# Substitutions in a minibinder against a GCN5-related N-acetyltransferase

The target is a GCN5-related N-acetyltransferase from Desulfuromonadia.

Target sequence: MKDLSVARLAKSDAAALSRLLSSDSNDYKQYFIPFDADEKSLAVRLGSVVQDRYWGIGFGNILIGLFMLRGFDEGYQRPSFGVYISHAYSGKGLARFALEYCISWCRLNGIDRMMLKVHPENHYARKTYEDAGFVPVEICRRTGHTIMERRWSER

Starting binder sequence: QVTEEQLREVAEQFERFLRTLPEFRADDETRFSFDFDDLFSGFDPATKREARFRLEEILRRLVADARR

The two are predicted to dock like this:
């Protein structure tokens, strides 16, 4: 039987990640991938992280999801959440799990807030984030995307 | 320091995740692998080991209880 896994991605995972990010139609992927899915580019990206975090959701021996917190390596104190779930596994709560994992990670590691960007027409994702306590705080002038943020108590 | 309450909250989050994904439920054997060390990456090695062990223990108990 296949095992479900959640683990931080390393440079050695670049081939698997490239397959995940290249497998779905361009229409499905258009709002989710801010960087090239080329294997060599991914190896450089994963190998150069210092504080940024890239995690994979594995099922059996393939990746079915990517989620991440980025911005630390550029000096930001408020990380930006991102998630990509294989189309074949979409609609099953994996994106919500990834979001909650990152919230827990931030709280355990002394990070007091998290942001994300959502396309204004992506009503489903917006609803998901609102249900998770995120509120709109800004419009990204470059892209028009809504920036949403959640803060939590220091307790 | 990581509290028992924090560990329980995280374990419950993971158990809910496992219950909502029928394709990933296994037989009576545990069929999941989570790298909990990363969750505790801001702590010293001894605290990380203890927190990981305790989290895995709580999660296994929650999973077993749900399968009864």
């Amino acid at each position: 039987m296949k095992d479900l896994s959640v683990a931080r991605l390393a440079k050695s995972d670049a081939a698997a990640l490239s397959r995940l990010l290249s497998s779905d139609s361009n229409d499905y992927k258009q709002y989710f991938i801010p960087f090239d899915a080329d294997e060599k580019s991914l190896a450089v990206r994963l190998g150069s992280v210092v504080q940024d975090r890239y995690w994979g959701i594995g099922f059996g021996n393939i990746l079915i999801g990517l989620f991440m917190l980025r911005g630390f390596d550029e000096g930001y104190q408020r990380p930006s959440f991102g998630v990509y779930i294989s189309h074949a596994y979409s609609g099953k709560g994996l994106a919500r799990f990834a979001l909650e994992y990152c919230i827990s990670w931030c709280r355990l590691n002394g990070i007091d807030r998290m942001m994300l960007k959502v396309h204004p027409e992506n009503h489903y994702a917006r609803k998901t984030y609102e249900d998770a306590g995120f509120v709109p705080v800004e419009i990204c002038r470059r892209t028009g995307h809504t920036i949403m943020e959640r803060r939590w108590s220091e307790r | 320091q990581v509290t028992e309450e924090q560990l329980r909250e995280v374990a419950e989050q993971f158990e809910r995740f496992l219950r909502t994904l029928p394709e990933f439920r296994a037989d009576d054997e545990t069929r999941f692998s989570f790298d909990f060390d990363d969750l505790f990456s801001g702590f010293d090695p001894a605290t990380k080991r203890e927190a990981r062990f305790r989290l895995e223990e709580i999660l296994r108990r929650l999973v077993a209880d749900a399968r009864r």

All structures and binding outcomes here are computational predictions, and none has been measured.

## Step 1: D38G

The D38G variant is predicted to bind much worse than the starting design, our first reference. In the binder's third helix, D38 forms salt bridges with target R8 and R53 and hydrogen-bonds to W55. Glycine offers none of these side-chain interactions, and no reliable pose emerges.

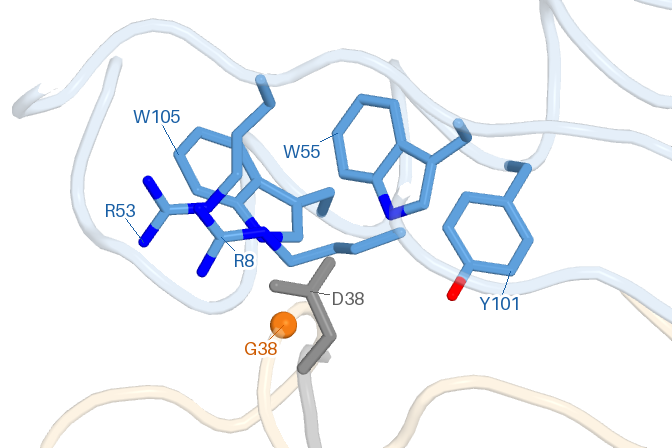
D38G near target R8, R53 and W55, with the old side chain gray, the new one orange and target residues blue. Throughout, dashed lines are the polar contacts of just the one model drawn; the text goes by what most predictions agree on, which may be fewer bonds.

## Step 2: R16E, D35S, S41A

From what the model says, R16E, D35S and S41A together likely diminish binding sharply. No pose is trustworthy. Possible causes include placing glutamate near target E100, disturbing the loop where D35 meets target V6 and A7, and removing S41's hydrogen bond to target R53.

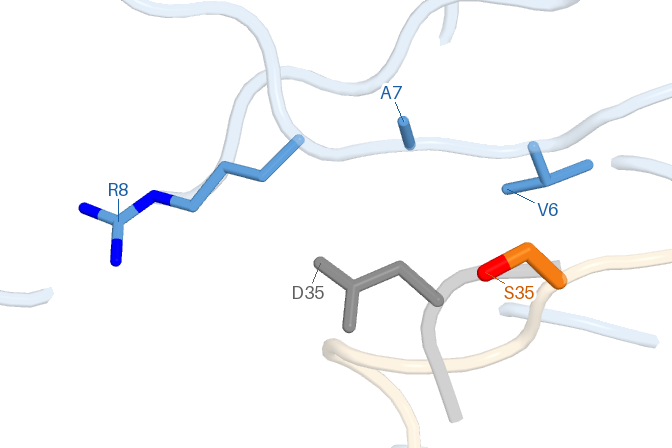
D35S beside target V6, A7 and R8.

## Step 3: F24W, R31Q, S33N

Here F24W, R31Q and S33N are examined, and predicted binding is enhanced. Binder strand positions 31 and 33 keep their backbone hydrogen bonds to target L4 and V6, a pairing that needs no particular side chain. W24, in the second helix, still touches target L4 but not F59. These contacts do not explain the gain. This variant becomes the reference.

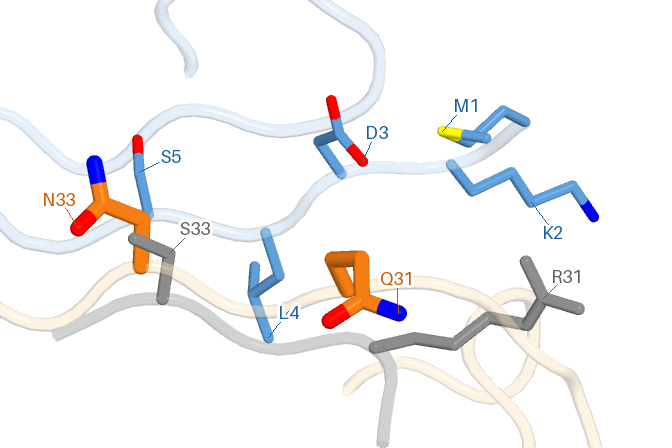
R31Q and S33N along target M1 to S5.

## Step 4: F17A, F40L, L55F

The expected effect of F17A, F40L and L55F is improved target engagement. In the binder's first helix, F17 lay against target L4, V6, I57, L94 and F97; the small A17 meets F97 and E100 in a shifted pose. L40 retains contact with target L108, which the fourth helix's F55 and the unchanged V10 now also reach. Less bulk at 17 may let the binder settle differently, though no substitution is isolated. All three carry forward.

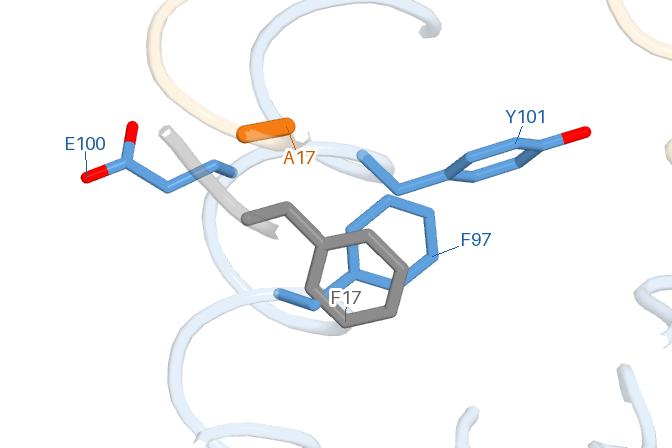
F17A near target F97, E100 and Y101, with the old binder laid onto the new pose.

## Step 5: V10H

The V10H variant is predicted to bind the target better. Both side chains rest on target R107 and L108 from the binder's first helix. Histidine's larger, polar ring may better suit this partly charged, partly nonpolar patch. H10 joins the reference.

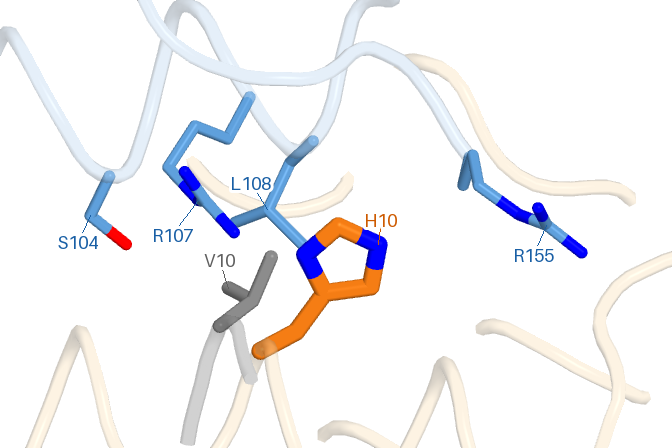
V10H among target S104, R107, L108 and R155.

## Step 6: T20P, Q31R, D38G

According to the model, T20P, Q31R and D38G likely weaken binding greatly. The variant's pose is unreliable. T20 had touched target R96 and F97, and Q31 had paired with the target's first strand. D38G, already costly alone, could suffice to explain the loss.

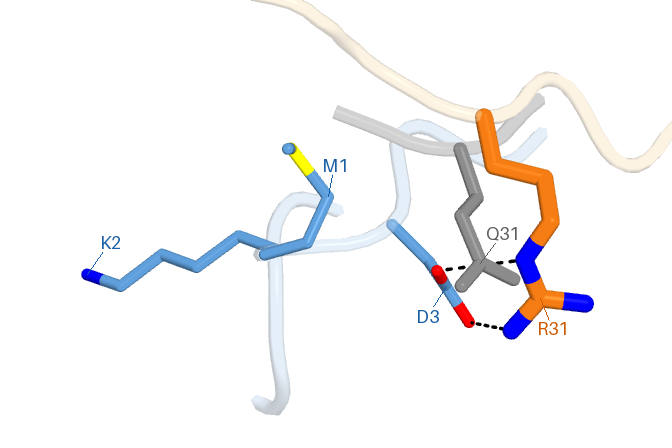
Q31R beside target M1, K2 and D3.

## Step 7: Q13R, R16E, F34N, D38Y

With Q13R, R16E, F34N and D38Y, predicted binding is greatly diminished. No dependable pose remains. Binder Q13 and R16 had engaged target E100, F34 had covered V6 and F97, and D38 had paired with R53. Both charge matching and nonpolar packing may suffer.

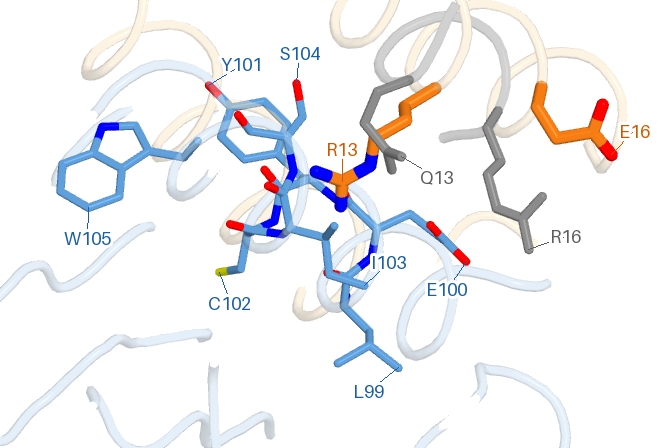
Q13R and R16E near target E100, I103 and S104, with the variant laid onto the earlier pose.

## Step 8: Q31R, F34I, G42A, K48A

For Q31R, F34I, G42A and K48A, modelled engagement is improved. R31 keeps the strand pairing and adds a salt bridge to target D3. I34 holds target V6 but gives up F97, while loop residue A42 now rests on target N109. Position 48 has no stable target contact either way. The new contacts plausibly help, and all four substitutions enter the reference.

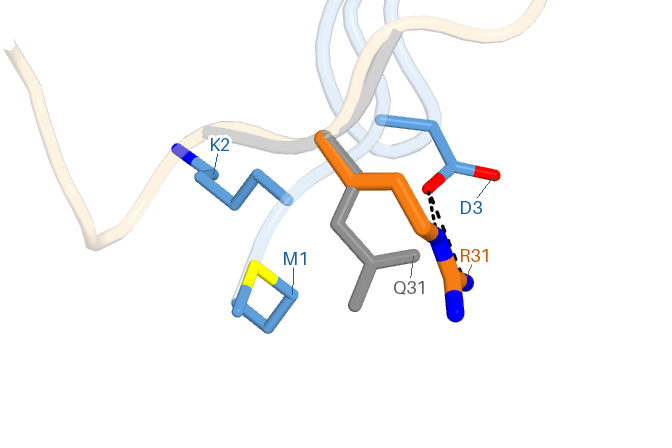
Q31R next to target M1, K2 and D3.

## Step 9: E9D, R16I, D38N, A42S

The E9D, R16I, D38N and A42S variant is expected to bind far worse. Neutral N38 still hydrogen-bonds to target W55 but loses the R53 salt bridge, suggesting that charge matters here. I16 leaves target E100, and S42 trades packing on target N109 for a hydrogen bond to L108's backbone. Position 9 was only marginally involved. The reference stands.

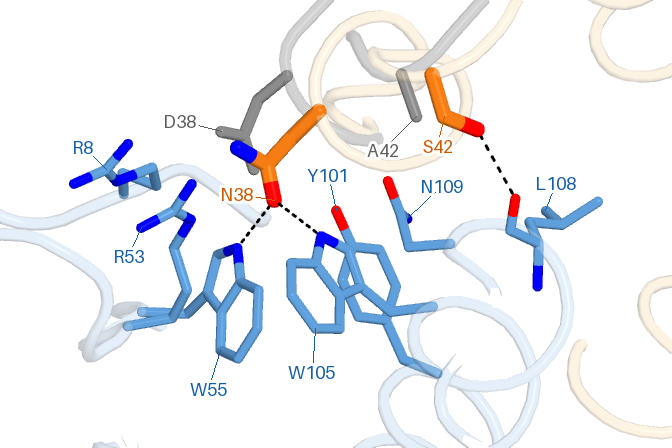
D38N and A42S near target R8, R53, W55, L108 and N109.

## Step 10: E4P, T30V, F32P, F53E

The model suggests that E4P, T30V, F32P and F53E reduce binding severely. V30 gains packing on target F59, but P32 only grazes target L4, which F32 covered. Proline also suits strands poorly. Binder positions 4 and 53 make no lasting target contact, so they may act through the fold.

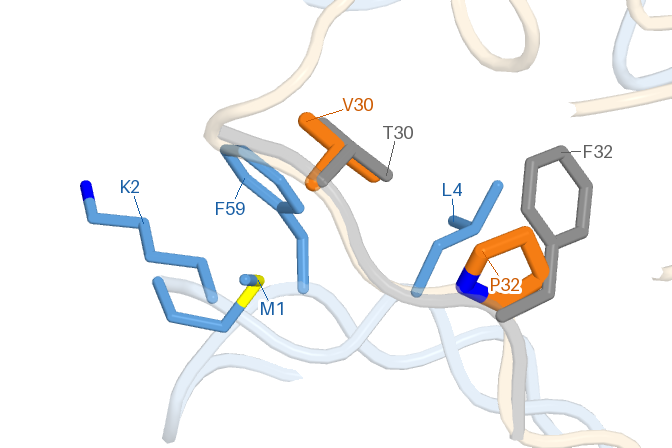
T30V and F32P near target M1, K2, L4 and F59.

## Step 11: D38G

Here D38G is examined on the current reference, and predicted binding is diminished, though less drastically than in step 1. Interactions with target R8, R53 and W55 give way to a faint touch on W105. A pose survives this time, perhaps supported by the intervening substitutions. D38 stays.

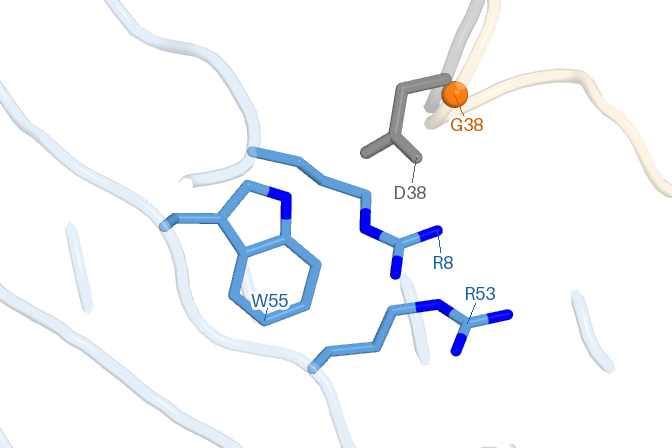
D38G facing target R8, R53 and W55.

## Step 12: L18Q, R31V, N33I, A42I

Engagement is expected to be much reduced by L18Q, R31V, N33I and A42I. The model cannot place this binder reliably. V31 cannot make the salt bridge to target D3, I33 replaces a polar neighbor of D3 and S5, and I42 may crowd N109. Binder L18 only brushed target F97.

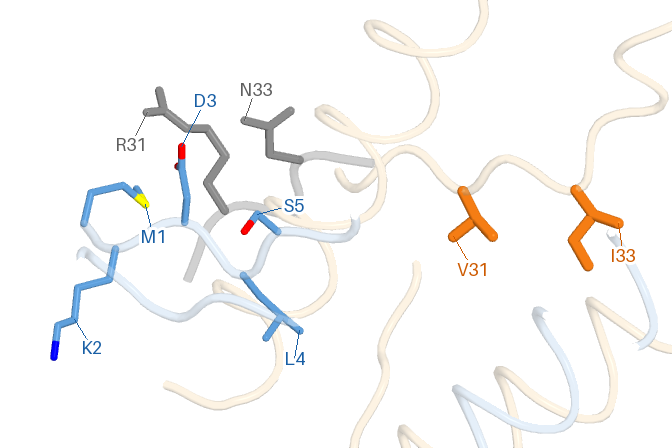
R31V and N33I along target M1 to S5, with the variant laid onto the earlier pose.

## Step 13: E29K, T30V, L39I, L40A

The E29K, T30V, L39I and L40A variant is predicted to bind much more weakly. In the binder's third helix, I39 keeps target L108 but loses Y101 and W105, and A40 no longer reaches L108. K29 retains backbone pairing with target K2, and V30 remains peripheral. The thinner hydrophobic packing is a plausible cause, and the reference is kept.

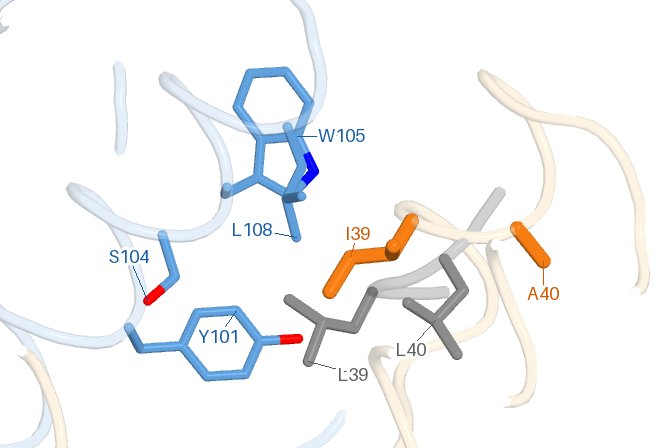
L39I and L40A near target Y101, W105 and L108.

## Step 14: E9D, L18K, R31V, A42I

From the model, E9D, L18K, R31V and A42I likely impair binding heavily. No credible pose results. As in step 12, the binder loses its partner for target D3, gains bulk beside N109 and replaces L18 with a polar residue. Their separate effects remain unresolved.

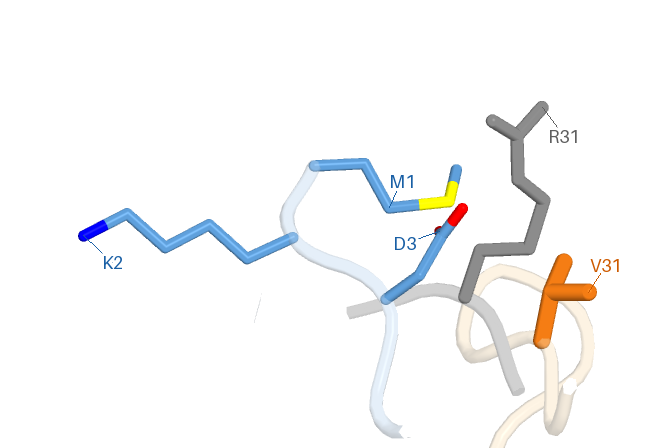
R31V beside target M1, K2 and D3.

## Step 15: T20P

When T20P is examined alone, predicted binding falls steeply. No convincing pose is found. T20, late in the binder's first helix, contacts target R96 and F97 and hydrogen-bonds to the F97 backbone. Proline lacks the hydroxyl and may distort the helix, which could also have contributed in step 6.

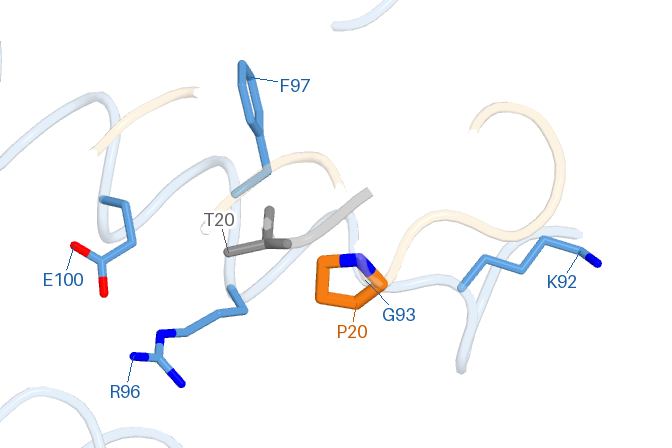
T20P near target R96 and F97, with the variant laid onto the earlier pose.

## Step 16: F32Y

The computed effect of F32Y is strongly reduced engagement. Both rings sit against target L4, and binder D38 even gains a salt bridge to target R8, so the contacts do not explain the loss. The added hydroxyl may be unwelcome in nonpolar surroundings. F32 is retained.

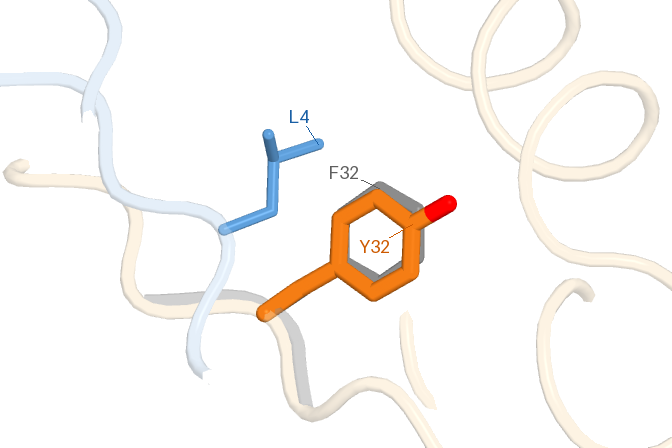
F32Y against target L4.

## Step 17: A17P, I34R, A42V

The A17P, I34R and A42V variant is expected to bind far worse. Its placement is uncertain. Proline may bend the helix facing target F97 and E100, arginine brings charge to nonpolar V6, and valine may crowd N109.

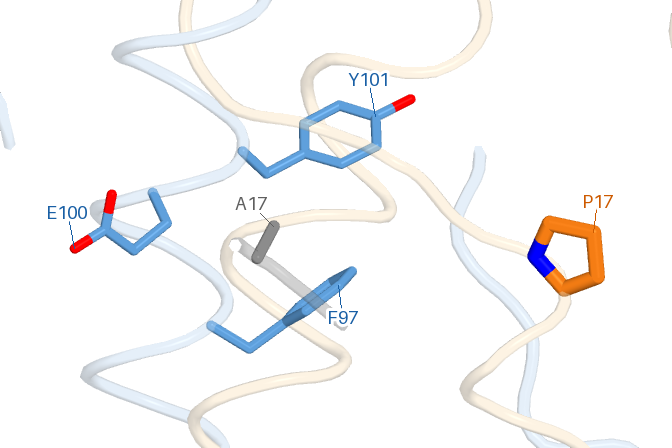
A17P near target F97, E100 and Y101, with the variant laid onto the earlier pose.

## The final design

The reference from step 8 is the best overall, with predicted binding far better than the start's. It carries V10H, F17A, F24W, S33N, F34I, F40L, G42A, K48A and L55F, with position 31 back at arginine.

Final binder sequence: QVTEEQLREHAEQFERALRTLPEWRADDETRFNIDFDDLLSAFDPATAREARFRFEEILRRLVADARR

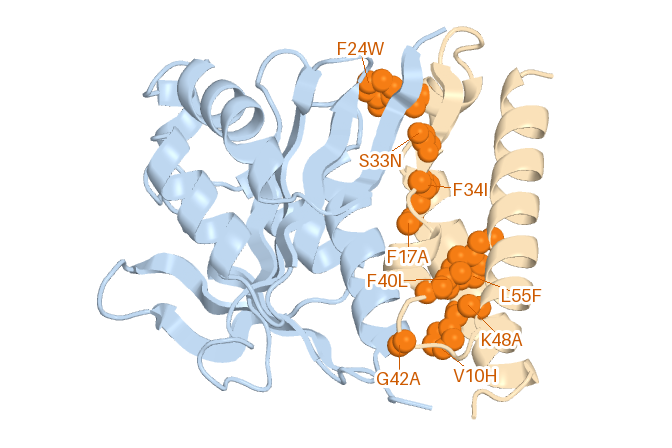
The final complex, with the target pale blue, the binder pale orange and side chains that differ from the start as orange spheres.

## What this target wants

The predictions favor a binder strand paired through its backbone with target K2, L4 and V6. Along it, they favor phenylalanine at 32 against L4, a hydrophobic residue at 34 against V6, and possibly arginine at 31 for D3. Nearby, binder W24 covers target L4, F59, Y89, K92 and L94.

Along the target helix, they favor histidine at binder position 10 against R107 and L108, and threonine at 20 against R96 and F97. The preferred design also has Q13 hydrogen-bonding to target E100, small residues at 17 and 42, and hydrophobic L39, L40 and F55 around target L108, although these positions changed only in combinations. Aspartate at 38 suits target R8, R53 and W55.

The clearest things to avoid, each predicted to weaken binding alone, are glycine at 38, proline at 20 and tyrosine at 32. Grouped substitutions also caution against other prolines in helices or strands, glutamate near target E100 and bulk beside target N109.